The target is the molybdopterin synthase subunit MoaD from Cytophaga: MKVHVFAALKDVMPAALELNATDIRTIRELKETLLLTYPDAVTLLNACRFSSEKEILPLEKEITDYENIFVIPPSSGG

The starting binder is a nanobody, numbered sequentially along its chain: QVQLQESGGGLVQAGGSLRLSCAASGNISSIISMGWYRQAPGKEREFVAAIFNHDTTDYADSVKGRFTISRDNAKNTVYLQMNSLKPEDTAVYYCASNFGTYWGQGTQVTVSS

Every structure and outcome here comes from computation, and no affinity has been measured.

## Mutant 1: Thr56

The first mutant has asparagine in place of Thr56, a CDR2 residue that hydrogen bonds to the target's backbone at Pro73 and Ser75. Predicted binding is weaker, so the starting design stays. The model cannot place the mutant reliably. Asparagine can also hydrogen bond, so threonine's compact, branched shape may be what is missed.

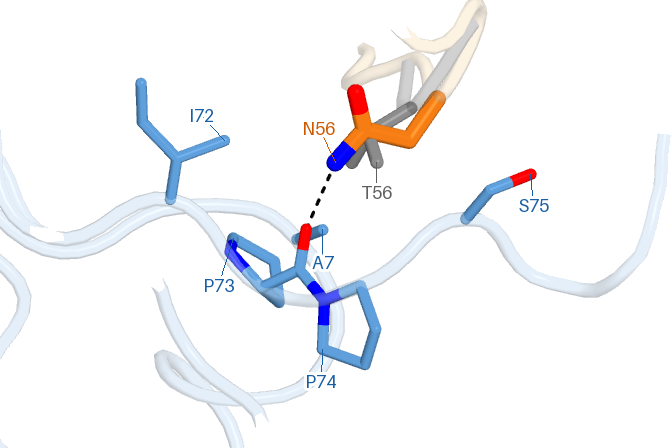
Asparagine replacing Thr56 near the target's Pro73 and Ser75, with the old side chain gray, the new one orange and target residues blue. Each close-up shows one of several predicted models, with close polar atoms joined by dashes; some don't hold up in repeat predictions, and the text doesn't count them.

## Mutant 2: Ile32 and Asp55

Valine goes in place of Ile32, which rests against the target's Lys54 and Glu55 from CDR1, and serine in place of Asp55, which grazes the target's Ser75. The score is about level, and neither change is kept. Valine reaches only Glu55, serine still grazes Ser75, and the binder's Phe99 picks up the target's Ser51. Both positions seem to tolerate a small trim.

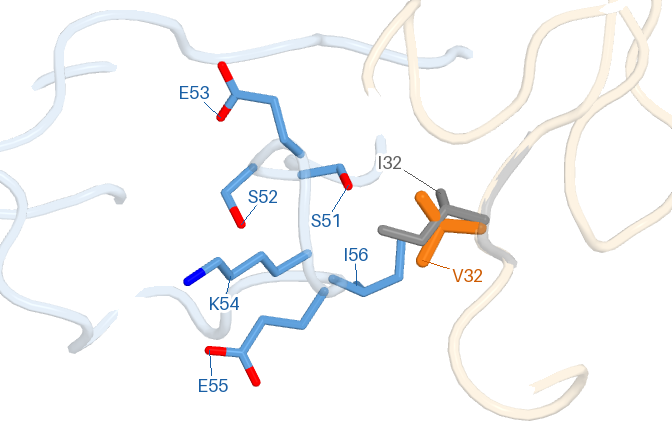
Valine replacing Ile32, beside the target's Lys54 and Glu55.

## Mutant 3: Thr57 and Phe99

This mutant has isoleucine in place of Thr57, which brushes the target's Ala7, and leucine in place of Phe99, a CDR3 residue lying against the target's Phe6 and Phe70. It is far less likely to bind, by the model, and has no dependable pose. Losing a ring from an aromatic cluster is the likelier cause, though the pair cannot establish that.

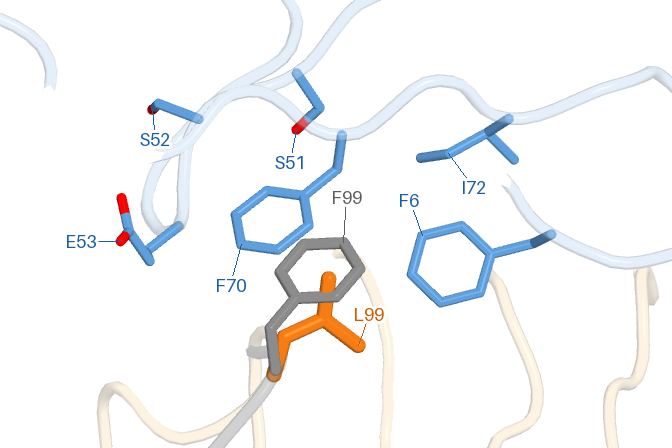
Leucine replacing Phe99, near the target's Phe6 and Phe70.

## Mutant 4: Phe52 and Phe99

Here histidine stands in place of Phe52, which presses on the target's Phe6 and Ile72 from CDR2, and tyrosine in place of Phe99, the neighbor of the target's Phe6 and Phe70. Predicted binding is much weaker, and the pose is uncertain. Both changes bring polar atoms to a greasy patch, which may be costly.

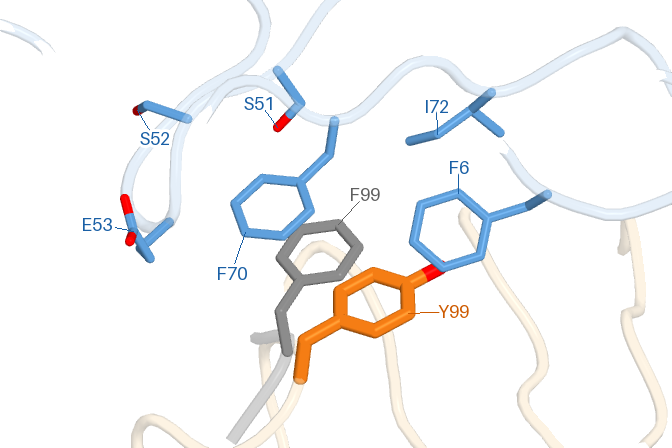
Tyrosine replacing Phe99, laid onto the earlier design's pose near the target's Phe6 and Phe70.

## Mutant 5: Asn53 and His54

Two CDR2 changes come together: aspartate in place of Asn53, which only skims the target's Arg49, and asparagine in place of His54, which leans on that arginine and hydrogen bonds to it. The mutant is far superior by the score and becomes the best design so far.

Asp53 forms a salt bridge with Arg49. Asn54 stays against the arginine and hydrogen bonds to the target's backbone at Pro73. The pair plausibly divides the work, one answering the positive charge and the other holding the adjacent loop.

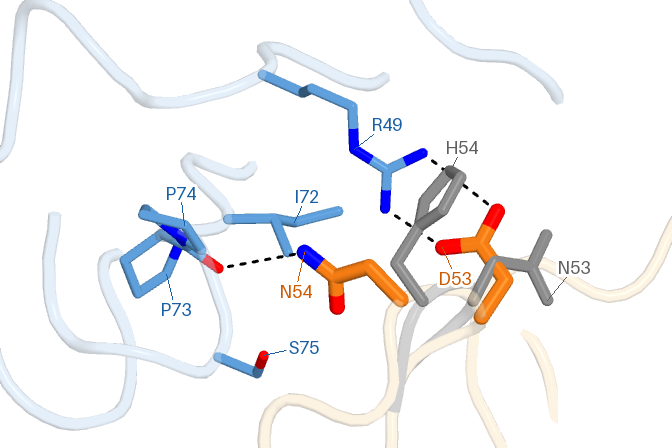
Aspartate replacing Asn53 and asparagine replacing His54, by the target's Arg49 and Pro73.

## Mutant 6: Asn54

Next is glutamine in place of Asn54, the residue touching the target's Arg49 and bonding to its Pro73 backbone. Against the best design so far, predicted binding is weaker. Gln54 still meets Arg49 but loses the Pro73 bond, and the binder's Thr56 loses one to the target's Pro74. New contacts elsewhere do not compensate. One extra carbon probably carries the amide past its partner.

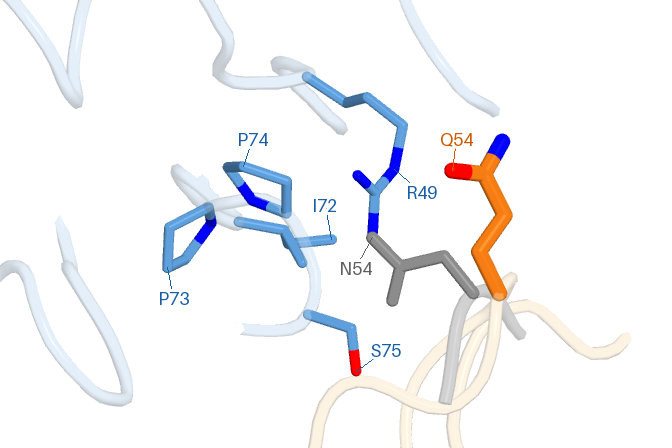
Glutamine replacing Asn54, near the target's Arg49 and Pro73.

## Mutant 7: Asp53

Asparagine returns in place of Asp53, the salt bridge partner of the target's Arg49. This mutant is inferior by the score, so aspartate stays. Asn53 manages a hydrogen bond to Arg49, but no salt bridge. The two side chains are nearly the same shape, which suggests the negative charge itself is valuable.

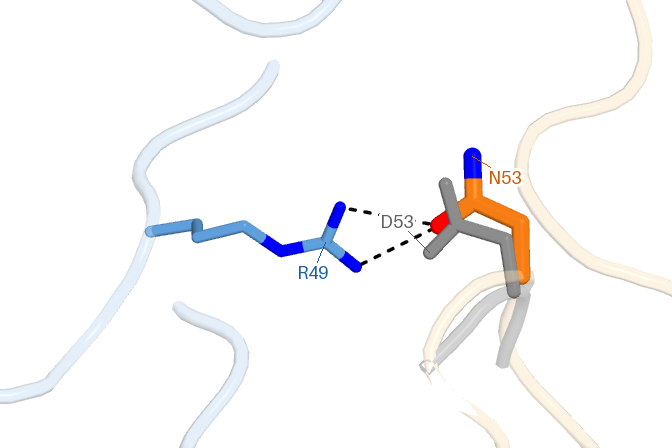
Asparagine replacing Asp53, next to the target's Arg49.

## Mutant 8: Phe52 and Asp58

Threonine goes in place of Phe52, which covers the target's Phe6 and Ile72, and lysine in place of Asp58. That CDR2 aspartate touches the target's Phe6 and Ala7, hydrogen bonds to the Ala7 backbone and forms a salt bridge with Lys10. By the model, the mutant is much less likely to bind. No trustworthy pose emerges. Either the missing ring or a positive charge facing Lys10 could be responsible.

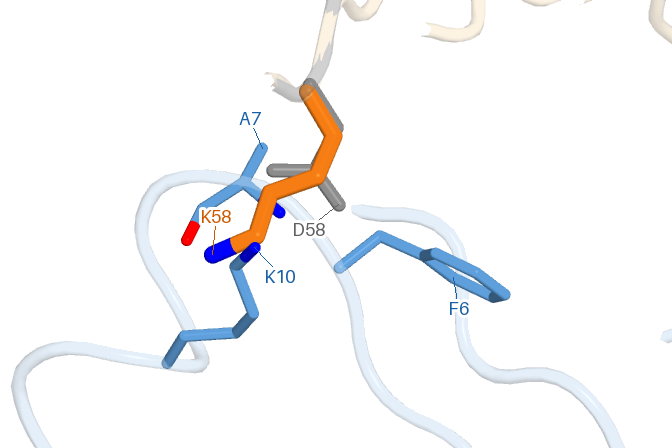
Lysine replacing Asp58, laid onto the earlier design's pose near the target's Phe6, Ala7 and Lys10.

## Mutant 9: Thr56 and Phe99

This one has glycine in place of Thr56, which now lies against the target's Pro73 and bonds to its backbone from Pro73 to Ser75. It also has alanine in place of Phe99, the contact for the target's Phe6 and Phe70. Predicted binding is far weaker, with no settled pose. Stripping back two side chains presumably leaves too little to grip with.

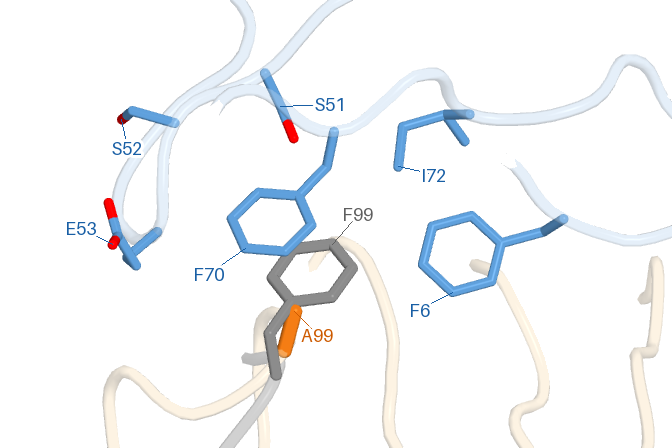
Alanine replacing Phe99, near the target's Phe6 and Phe70.

## Mutant 10: Phe99

Leucine in place of Phe99 now appears alone, opposite the target's Phe6 and Phe70. The mutant is greatly inferior by the score. Leu99 still touches both rings, but the binder's Ile32 loses the target's Lys54, and the binder's Lys64 comes close to the target's like-charged Lys10. A hydrophobic side chain is apparently not enough: the broad, flat ring may be needed to seat the binder.

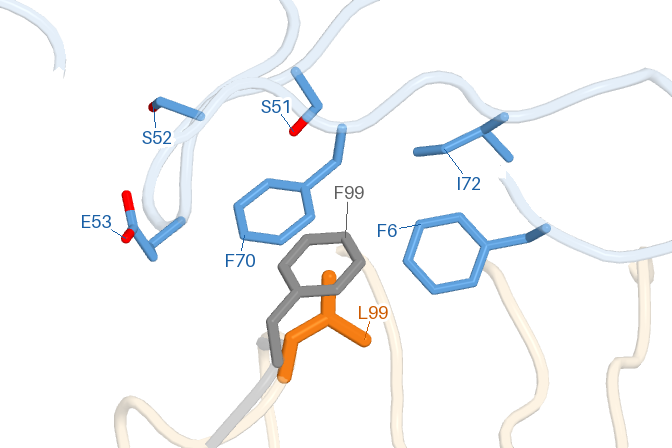
Leucine replacing Phe99, with the target's Phe6, Phe70 and Ile72.

## Mutant 11: Asn54 and Phe99

The changes are tryptophan in place of Asn54, which contacts the target's Arg49 and Pro73, and aspartate in place of Phe99, which contacts its Phe6 and Phe70. The mutant is far less likely to bind, by the model, and its placement is unreliable. Tryptophan may crowd the loop, and a charge is probably unwelcome among aromatic rings.

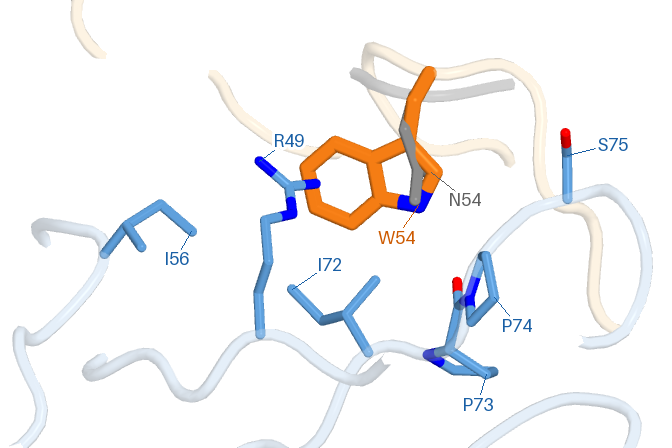
Tryptophan replacing Asn54, laid onto the earlier design's pose near the target's Arg49 and Pro73.

## Mutant 12: Phe52

Tyrosine in place of Phe52 adds one hydroxyl to the ring that sits on the target's Phe6 and Ile72. Predicted binding is much weaker. Tyr52 keeps both contacts and reaches the target's Pro73, while the binder's Phe99 gains Ile72. However, the binder's Thr56 loses its bond to Pro73, and its Asp58 comes away from Phe6. The hydroxyl seems to disturb a close fit.

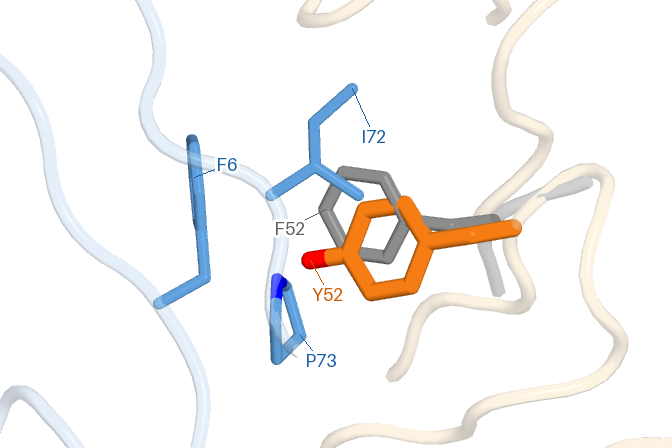
Tyrosine replacing Phe52, among the target's Phe6, Ile72 and Pro73.

## Mutant 13: Ser30 and Thr101

Methionine goes in place of Ser30 in CDR1, and isoleucine in place of Thr101 in CDR3. The old residues only brush the target's Lys54 and Glu53, respectively. The result is inferior by the score, and both changes are dropped. Met30 remains marginal, while Ile101 settles against Glu53 and Lys54. These contacts do not explain the decline, though greasy side chains may suit this charged loop poorly.

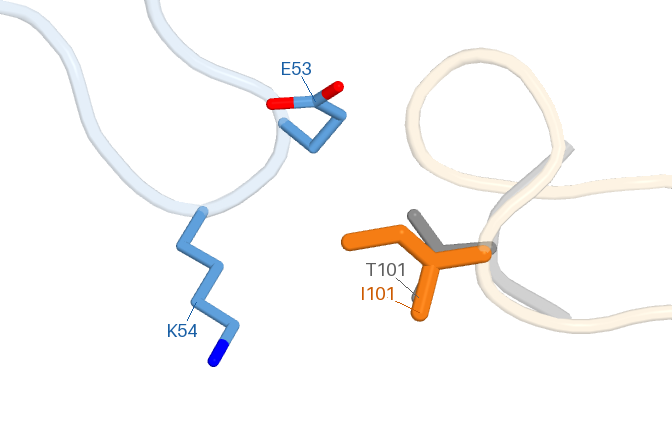
Isoleucine replacing Thr101, beside the target's Glu53 and Lys54.

## Mutant 14: Thr56 and Thr57

This mutant has valine in place of Thr56, which bonds to the target's backbone from Pro73 to Ser75, and leucine in place of Thr57, which grazes its Ala7. It is more likely to bind, by the model, and becomes the best design so far.

Val56 lies against Pro73 and Ser75 without the hydrogen bonds, and Leu57 still only grazes Ala7. Valine keeps the branched shape that asparagine and glycine lack, so shape may matter more here than the hydroxyl. Neither change is tested alone, so the credit is shared.

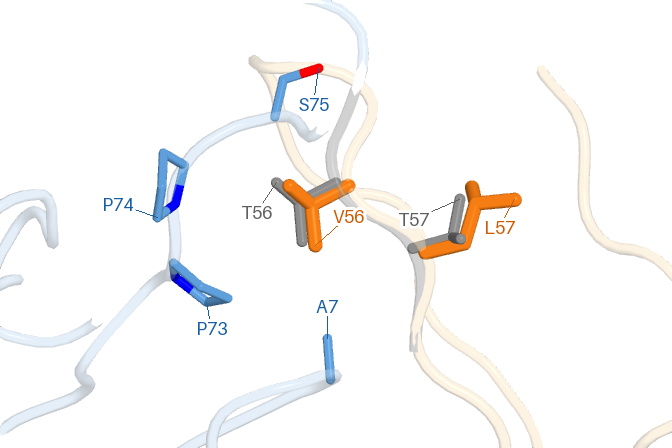
Valine replacing Thr56 and leucine replacing Thr57, near the target's Ala7, Pro73 and Ser75.

## Mutant 15: Ile32 and Phe99

Arginine stands in place of Ile32, which now touches the target's Glu55, and tyrosine in place of Phe99, which meets its Phe6 and Phe70. By the score, the mutant is far inferior. Arg32 makes only glancing contacts, with no salt bridge. Tyr99 keeps both aromatic partners and adds the target's Glu53. The cost could lie in losing isoleucine's snug contact, in accommodating the hydroxyl, or both.

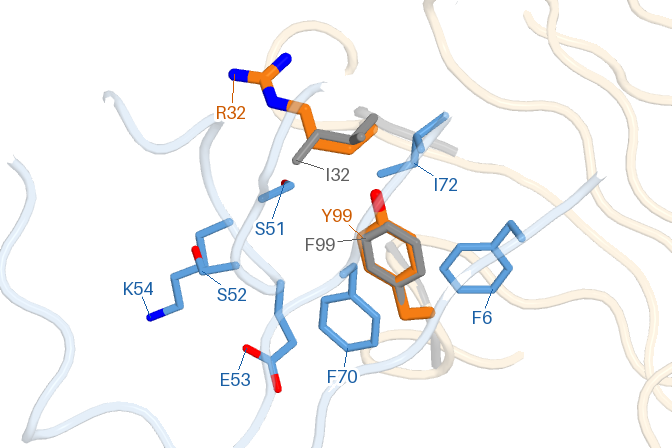
Tyrosine replacing Phe99 and arginine replacing Ile32, near the target's Phe6, Glu53, Lys54 and Phe70.

## Mutant 16: Thr101

The single change is arginine in place of Thr101, which scarcely reaches the target's Glu53. Predicted binding is stronger, making this the best design so far. Arg101 lies along the target's Glu53 and Lys54, and the binder's Phe99 gains the target's Ile72.

No salt bridge appears, and Lys54 carries a like charge, so simple charge pairing is a poor explanation. Isoleucine reached the same residues in an inferior mutant. Arginine may do better by offering contact while leaving a polar tip in water.

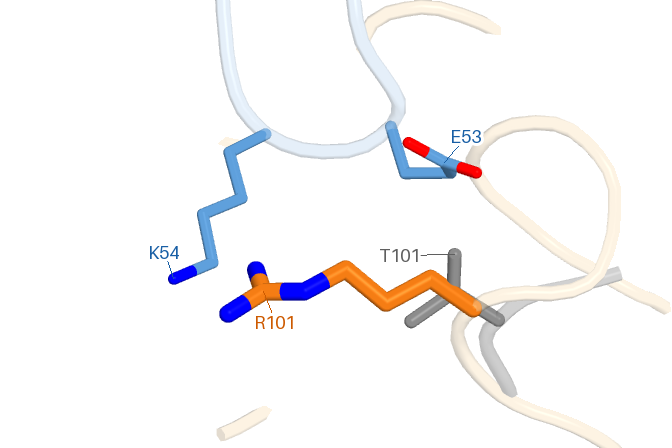
Arginine replacing Thr101, beside the target's Glu53 and Lys54.

## Mutant 17: Phe52 and Phe99

Tryptophan goes in place of Phe52, which touches the target's Phe6 and Ile72, and serine in place of Phe99, which touches those two and Phe70. The model finds the mutant much less likely to bind and offers no convincing pose. A larger ring at one position apparently cannot make up for a missing ring at the other, and may itself fit badly.

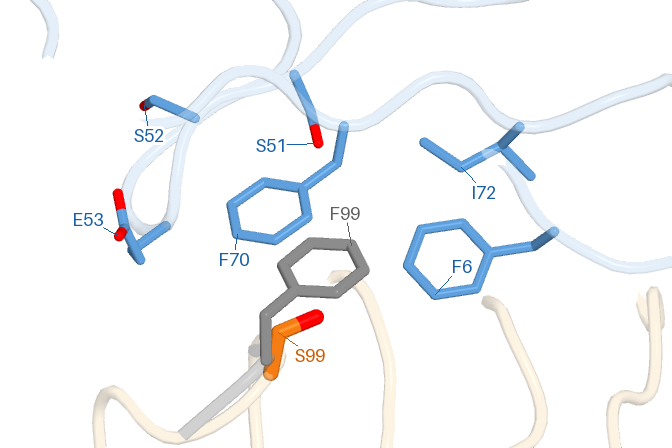
Serine replacing Phe99, near the target's Phe6, Phe70 and Ile72.

## Mutant 18: Asp53 and Asp55

Here serine is in place of Asp53, which pairs with the target's Arg49, and glycine in place of Asp55, which has no lasting target contact. Predicted binding is far weaker. Neither new residue holds on to the target, and the binder's Phe99 loses Ile72. The lost salt bridge is the likely cause, in line with mutant 7, though glycine may also loosen CDR2.

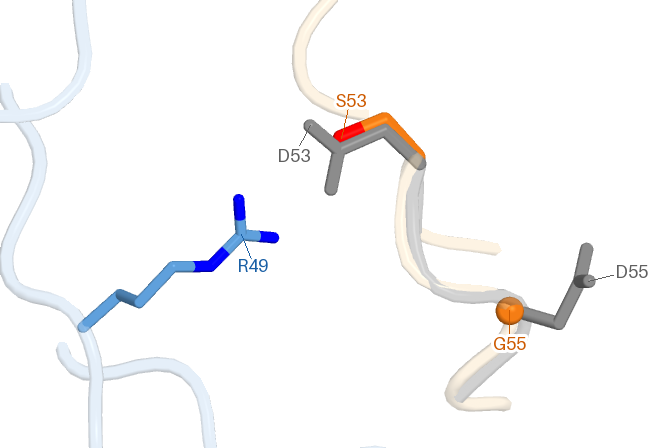
Serine replacing Asp53 and glycine replacing Asp55, near the target's Arg49.

## What the target wants

The best design overall is mutant 16, which carries Asp53, Asn54, Val56, Leu57 and Arg101. It is far superior to the start by the score, and its interface is modelled with confidence.

Its sequence is: QVQLQESGGGLVQAGGSLRLSCAASGNISSIISMGWYRQAPGKEREFVAAIFDNDVLDYADSVKGRFTISRDNAKNTVYLQMNSLKPEDTAVYYCASNFGRYWGQGTQVTVSS

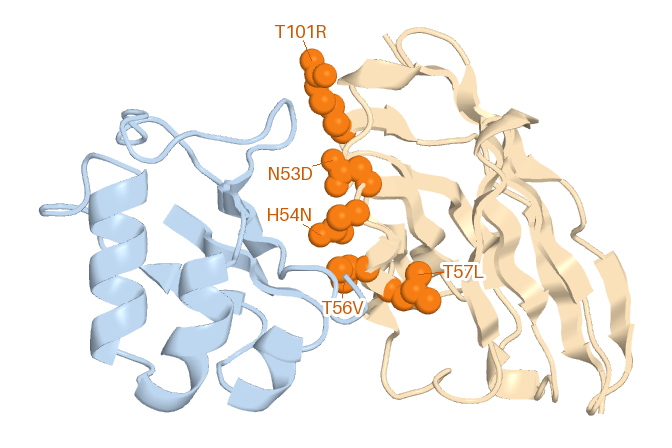
The final complex, with the target pale blue, the binder pale orange and the side chains that differ from the start as orange spheres.

The predictions favor phenylalanine at binder positions 52 and 99, covering the hydrophobic patch of the target's Phe6, Phe70 and Ile72. Every mutant that alters either is predicted to bind far more weakly, even with only tyrosine at 52 or only leucine at 99.

Around that core, they favor acids facing the target's positive charges: Asp53 for Arg49 and, less directly tested, Asp58 for Lys10. The target's loop from Pro73 to Ser75 suits a short amide at binder position 54 and a compact, branched residue at 56, with valine there favored in company with Leu57. Along the target's Glu53 to Glu55, the favored binder has arginine at 101 and isoleucine or possibly valine at 32. Its Tyr59 and Asn98, never varied, add hydrogen bonds to the target's Lys10 and Glu53.

The predictions argue against resizing either core ring or making it more polar, removing the charge at 53, and lengthening the side chain at 54.